Designing a nanobody against a NUDIX domain protein

The target is a NUDIX domain-containing protein from Alphaproteobacteria. Its site combines strands, neighboring helices and a loop near the C-terminus.

Target sequence: MQRWWGEPFSGAKLALIHDGAVVAYRRDEKAGIPFPGQWDLPGGGREGAESPEGCVSRELHEEFGLVLPASRLIWSRRYAARSDAGLCSFFFGAIGCGHEIDRIAFGSEGICWTMMPIDEFVSRQDAVPGLRARLADCVADLGGLGRITPPA

Starting nanobody: QVQLVESGGGLVQAGGSLRLSCAASGRTVSDLNMGWFRQAPGKEREFVAAILKDDGATYYADSVKGRFTISRDNAKNTVYLQMNSLKPEDTAVYYCAARAEPPVSIVLPDSYDYWGQGTQVTVSS

This is the structural model for those sequences.
């Protein structure tokens, strides 16, 4: 296992983008969990000594059944802790293709998932705090990029 | 230590084509995330195209999509930028850039560790 020697961090999230939409899921409405019923993105808390890329890749596989190599994370940003005692977090962007989206096998830790239009996600008031602005940052940099296979 | 050397720039009429080459040494191009950037006089460097190290996925700025093609030839350890249907606004110094380690914000120049010297492309009306 590759050990992370960078800054300690709390977790990582991923904007997996396809056709102007992002993979989004709705958190369970169970009392006692953070942000019940809110819209969220793939990712979660750090486990062990994993890197930010390792964290988001593990969460993507666990929650959605997708395997995405770290090289596919084509945008990244560190977000500073909100308090002196807090840890930073990482936000990644990747562009998926239709057959990857078709292979999603959604896990048991949310109500549902969808390809949510990015314009919708960034305007929703029921998204997990901070994710709207971070997705907007990612999209502002990436624009309308799509994955294009080179000609044969 | 990676070194990148661009070639293939020149003067071309609008509507014409050029192929830029970026010869790499020190690392195999298939182990590098490679990008092309350009800088017109008085402007910031801007992203043109990228090819990723693992699956060779390609990405293009909207302004060049459909006209430019990035590719690589592992045997020659070289990345190419085929530029078709050139326009006067494509006039710039074109730079090859590389990074071995993920993550890469592929559109941001600061994400790349190695840079070539640049090659001038001039598109006349």
């Amino acid at each position: 296992m590759q050990r992370w020697w960078g800054e300690p961090f709390s977790g990582a999230k991923l904007a997996l983008i396809h056709d102007g939409a992002v993979v989004a899921y709705r958190r369970d409405e169970k009392a006692g969990i953070p942000f019940p019923g809110q819209w969220d993105l793939p990712g979660g808390g750090r486990e062990g000594a994993e890197s930010p890329e390792g964290c988001v890749s593990r969460e993507l596989h666990e929650e959605f059944g997708l395997v995405l190599p770290a090289s596919r994370l084509i945008w990244s940003r560190r977000y500073a802790a909100r308090s002196d005692a807090g840890l930073c977090s990482f936000f990644f962007g990747a562009i998926g293709c239709g057959h990857e989206i078709d292979r999603i096998a959604f896990g048991s830790e949310g109500i549902c998932w969808t390809m949510m239009p990015i314009d919708e996600f960034v305007s929703r008031q029921d998204a997990v705090p901070g994710l709207r602005a971070r997705l907007a940052d990612c999209v502002a940099d990436l624009g309308g990029l799509g994955r294009i296979t080179p000609p044969a | 230590q990676v070194q990148l050397v661009e070639s293939g720039g020149g003067l071309v009429q609008a509507g014409g084509s050029l192929r830029l080459s970026c010869a790499a040494s020190g690392r195999t191009v298939s182990d590098l995330n490679m990008g092309w950037f350009r800088q017109a006089p008085g402007k910031e460097r801007e992203f043109v195209a990228a090819i990723l190290k693992d699956d060779g996925a390609t990405y293009y700025a909207d302004s060049v999509k459909g006209r430019f093609t990035i590719s690589r030839d592992n045997a020659k350890n070289t990345v190419y930028l085929q530029m078709n249907s050139l326009k006067p606004e494509d006039t710039a110094v074109y730079y090859c850039a590389a990074r071995a380690e993920p993550p890469v914000s592929i559109v941001l120049p600061d994400s790349y560790d190695y840079w070539g010297q640049g090659t001038q492309v001039t598109v006349s009306s």

Residues are numbered sequentially along each chain, not by an antibody scheme. Initially, the binder's CDR3 loop lies along target strand residues I74 to S76, while CDR2 meets target S71, I74, I95, R147 and I148. All structures and binding effects here are computed, and only experiments could confirm them. Each trial mutates the baseline, the best binder so far.

Trial 1. What does D55E do in CDR2?

Result: It is predicted to impair binding. Binder D55 forms a salt bridge with target R147, whereas the longer glutamate hydrogen-bonds to target S71. The binder shifts, and CDR3 loses contact with target A70 and F92. Keeping the charge is apparently not enough.

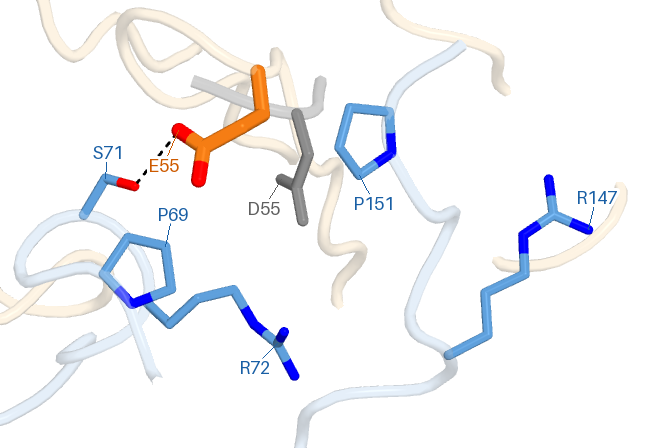
D55E near target S71 and R147, with the old side chain gray, the new one orange and target residues blue. The close-ups each come from a single predicted structure, whose polar contacts are dashed; some don't hold up in repeat predictions, and the text doesn't count them.

Trial 2. How do P103N, S105N and I106L fare together in CDR3?

Result: They are expected to hurt binding greatly. The original residues touch target E53, F92, L145 and the I74 to S76 strand. The variant has no reliable bound structure, and no single mutation can be blamed.

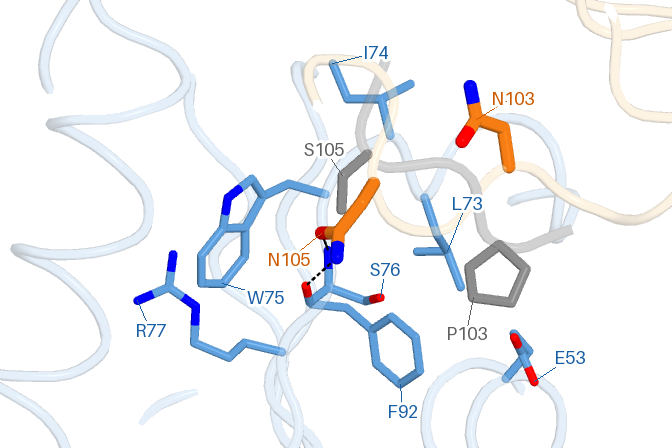
P103N and S105N beside target E53, W75, S76 and F92.

Trial 3. What happens with Y59T in CDR2?

Result: It is computed to be strongly unfavorable. The tyrosine rests against target I74, I95 and R147; with threonine, the binder cannot be placed with confidence. Threonine may be too small to cover this largely hydrophobic patch.

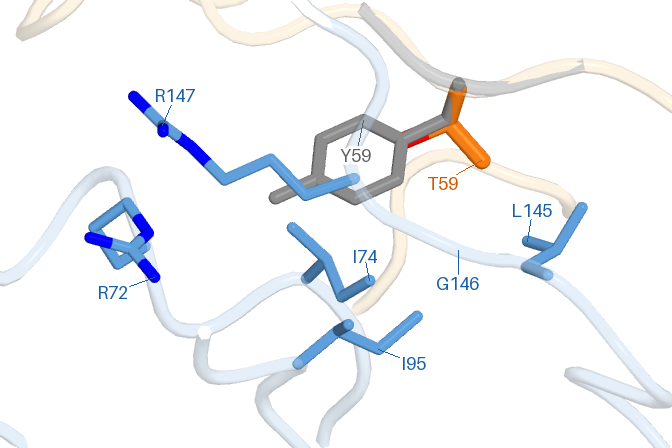
Y59T, overlaid on the baseline pose, near target I74, I95 and R147.

Trial 4. What about D55Y in CDR2?

Result: It is expected to reduce affinity sharply, and no dependable pose emerges. A bulky, neutral ring cannot replace the salt bridge to target R147, which may explain the loss.

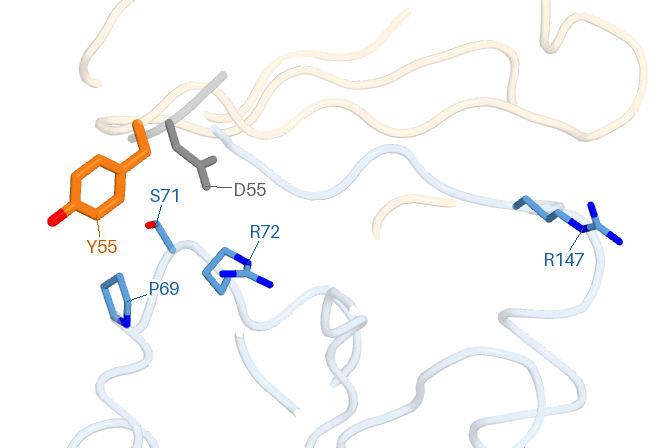
D55Y near target S71, R72 and R147.

Trial 5. What follows from N33H in CDR1, Y59L in CDR2 and V104D in CDR3?

Result: The set is predicted to improve binding and becomes the baseline. Binder H33 settles against target S71, which asparagine only grazed. Binder L59 keeps target I74 and trades I95 and R147 for I148. Binder D104 replaces valine's faint contacts with packing against target Q2 and a backbone hydrogen bond to S76.

Elsewhere, the binder gains contacts with target R72 and G146 but loses those with A70 and F92. No mutation earns the credit alone, though position 59 evidently need not be aromatic.

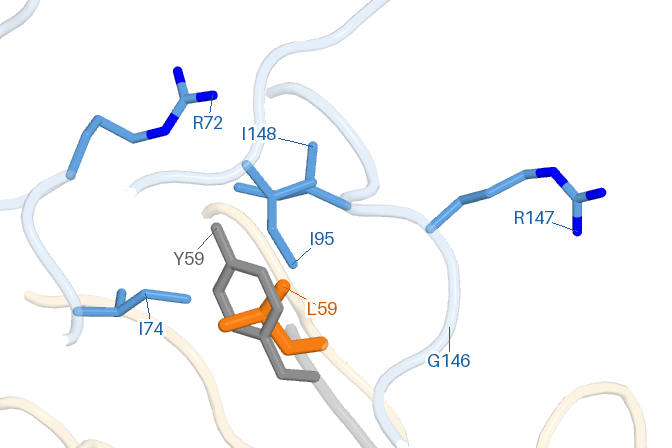
Y59L among target I74, I95, R147 and I148.

Trial 6. How does D104N in CDR3 compare?

Result: Predicted binding is about the same, so the baseline stays. Asparagine keeps the backbone bond to target S76, although the contact with target Q2 and a bond from binder Y60 to target G146 disappear. The charge seems dispensable.

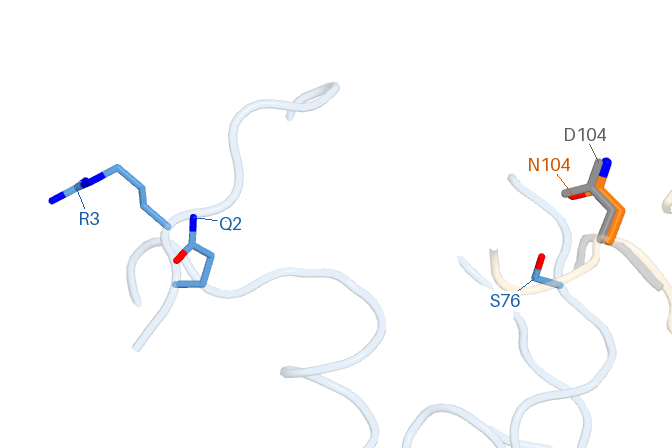
D104N beside target Q2, R3 and S76.

Trial 7. What does S105K do in CDR3?

Result: By the model, this variant is far less likely to bind. Serine only brushes target I74, W75 and D141, and lysine yields no trustworthy pose. Space may be limited, but those light contacts do not explain the drop.

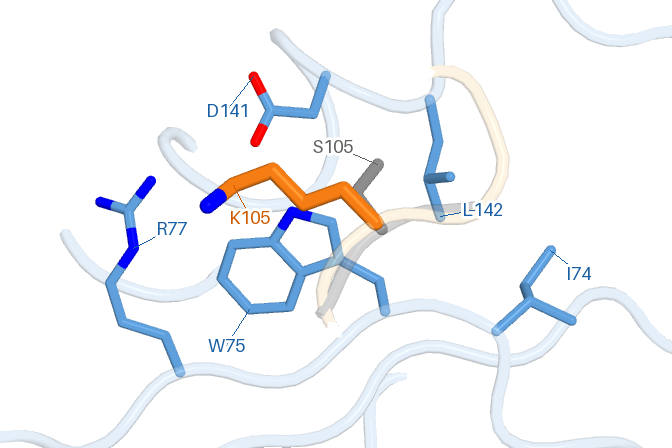
S105K near target I74, W75, R77 and D141.

Trial 8. What if D55N and A57S in CDR2 join D104E in CDR3?

Result: The combination is computed to be highly unfavorable. In the baseline, binder D55 touches target P151, binder A57 meets target I148, and binder D104 engages target Q2 and S76. The variant's placement is uncertain, leaving the cause unresolved.

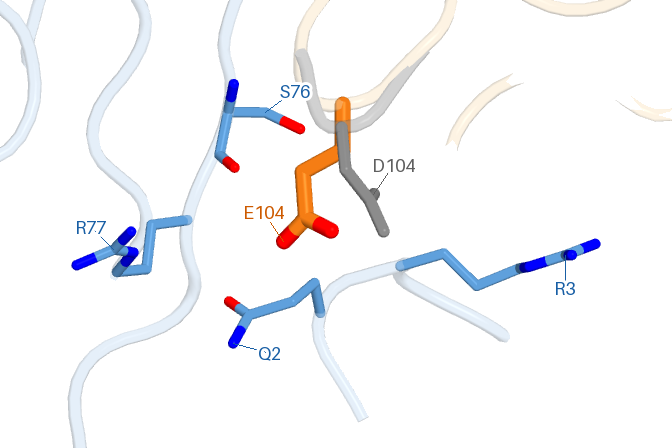
D104E, overlaid on the baseline pose, near target Q2 and S76.

Trial 9. How does A57M fare in CDR2?

Result: It is expected to enhance affinity greatly and joins the baseline. Alanine reaches only target I148, while methionine also lies against R72 and I95, plausibly burying more hydrophobic surface. Binder K53 now meets target S71, and binder D55 forms a salt bridge with target R72.

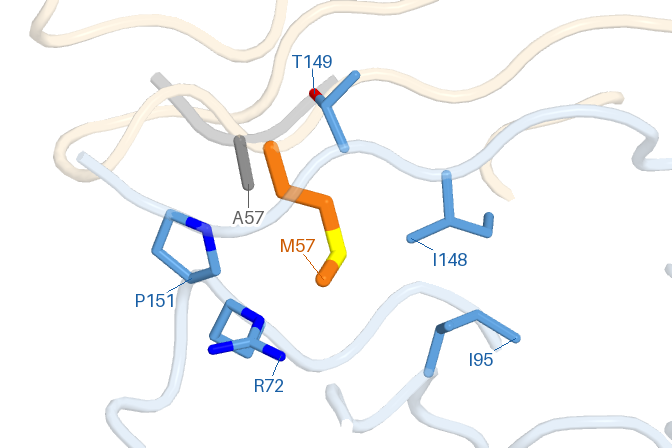
A57M among target R72, I95 and I148.

Trial 10. What do S105T, I106P and V107K do in CDR3?

Result: They are predicted to impair binding severely, with no reliable pose. Binder I106 packs against target I74 and bonds to its backbone, while binder V107 touches target L145. Proline lacks a backbone NH, and lysine brings charge to a hydrophobic contact. Either could matter, as could the change at lightly engaged binder S105.

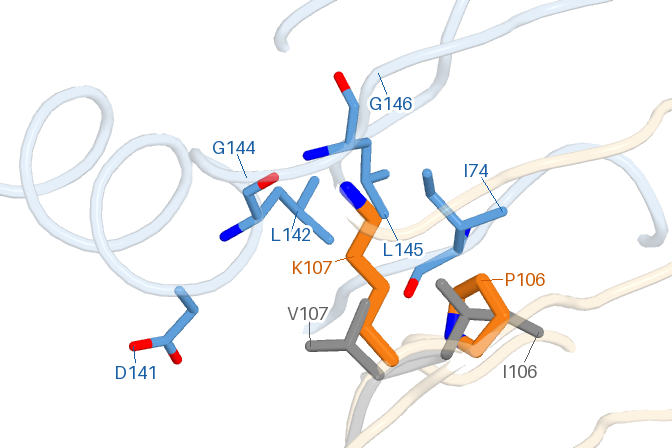
I106P and V107K, overlaid on the baseline pose, near target I74, L142 and L145.

Trial 11. What about D54N in CDR2?

Result: It is computed to be roughly neutral and is not kept. Both side chains merely skim target S71, so the charge probably contributes little.

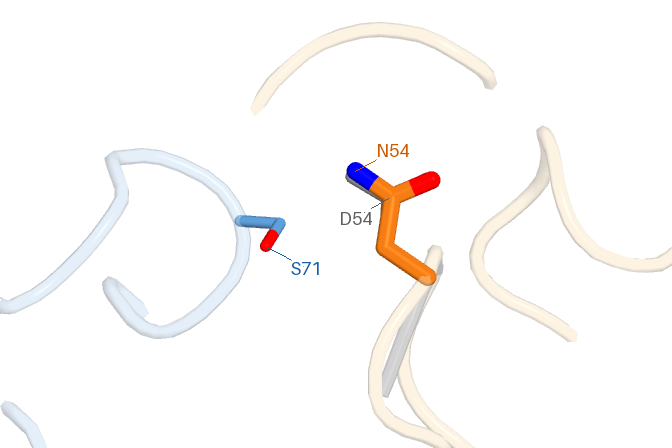
D54N beside target S71.

Trial 12. What happens with P102I in CDR3?

Result: It is expected to help binding and enters the baseline. Proline hardly reaches the target, whereas isoleucine packs against target E53, L73 and F92, suggesting that a larger nonpolar group fits better. Binder P103 gains a hydrogen bond to target S76 and binder D54 meets target S71, while binder D104 leaves target Q2.

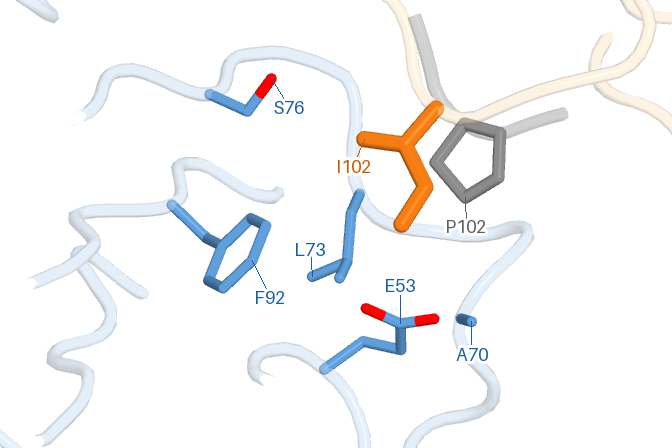
P102I among target E53, L73 and F92.

Trial 13. How does P103Q in CDR3 compare?

Result: It is expected to reduce affinity substantially. Glutamine retains one hydrogen bond to target S76 but loses proline's backbone pairing there and its packing against I74. Binder L59 also loses target I74, and contacts with target E53 and S71 are lost, despite new ones at T149 and P151. Proline may hold the loop in a suitable shape.

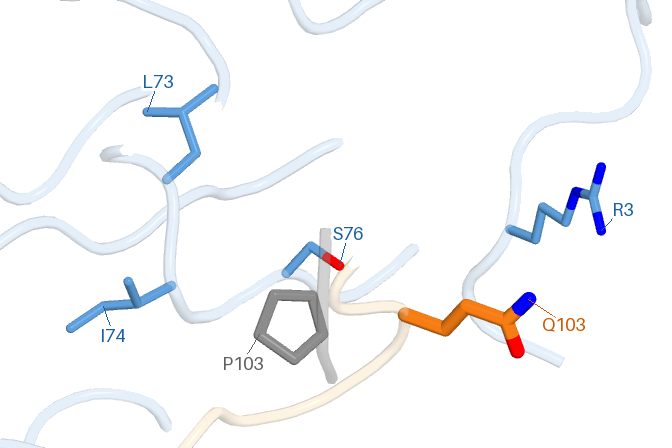
P103Q near target L73, I74 and S76.

Trial 14. What comes of H33Q in CDR1 with L52M and D55Q in CDR2?

Result: The model makes this variant much less likely to bind and cannot place it confidently. Binder H33 had touched target S71, and binder L52 target R72 and I74. Losing binder D55's salt bridge to target R72 may contribute, but the effects cannot be separated.

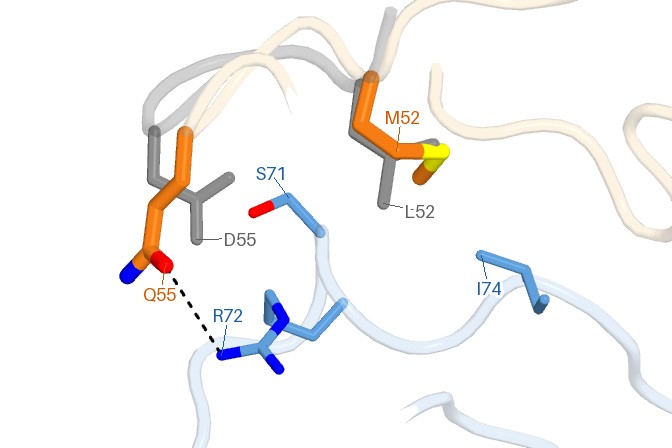
L52M and D55Q beside target S71, R72 and I74.

Trial 15. What does D104E do alone in CDR3?

Result: Predicted binding is essentially unchanged, and the baseline stands. Glutamate keeps the backbone bond to target S76 and adds contacts with M1 and W75 without clear benefit. The backbone seems to matter most here.

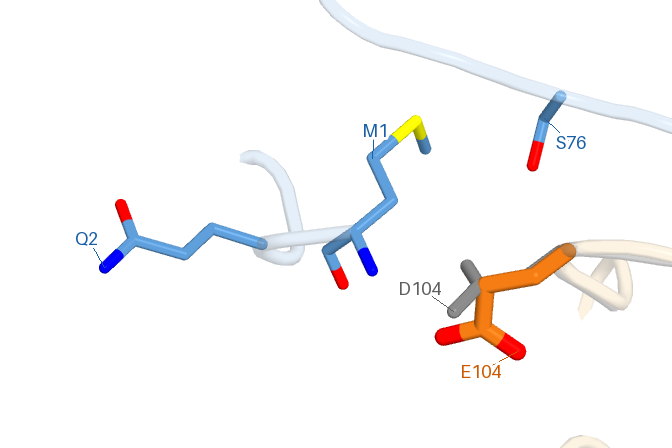
D104E near target M1, Q2 and S76.

Trial 16. How do R99Y, V107Q and D110E fare in CDR3?

Result: They are computed to be unfavorable. Binder positions 99 and 110 make no lasting target contact before or after. Glutamine at 107 keeps target L145 but exchanges valine's L142 packing for a hydrogen bond to the D141 backbone, and binder D54 loses target S71. Reduced hydrophobic contact is one possible cause.

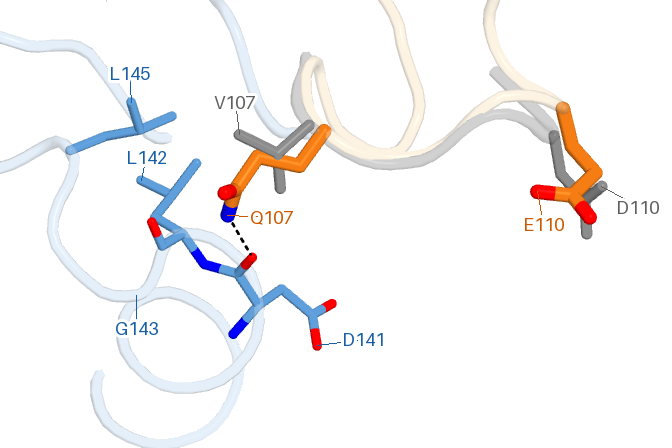
V107Q and D110E, shown with target D141, L142 and L145.

The best design comes from trial 12 and carries N33H, A57M, Y59L, P102I and V104D. It is predicted to bind far better than the start, with a confidently modelled interface.

Final nanobody: QVQLVESGGGLVQAGGSLRLSCAASGRTVSDLHMGWFRQAPGKEREFVAAILKDDGMTLYADSVKGRFTISRDNAKNTVYLQMNSLKPEDTAVYYCAARAEIPDSIVLPDSYDYWGQGTQVTVSS

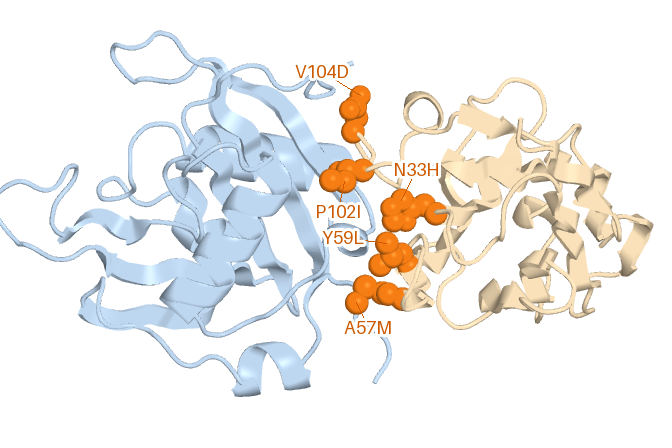
The final complex, with the target pale blue, the binder pale orange and side chains that differ from the start as orange spheres.

For this target, the predictions favor hydrophobic coverage around target I74 and I95, supplied by binder L52, M57, L59 and I106. They also favor isoleucine at binder 102, facing target L73 and F92, and probably a nonpolar residue at binder 107, facing target L142 and L145. The gains from M57 and I102 are best supported, since each was introduced alone.

The favored designs also pair binder P103, D104 and I106 with the target strand through backbone hydrogen bonds, and keep a short acid at binder 55 near a target arginine. Binder 54 tolerates asparagine, and 104 asparagine or glutamate. The predictions argue against glutamate or tyrosine at binder 55, threonine at 59, glutamine at 103 and lysine at 105.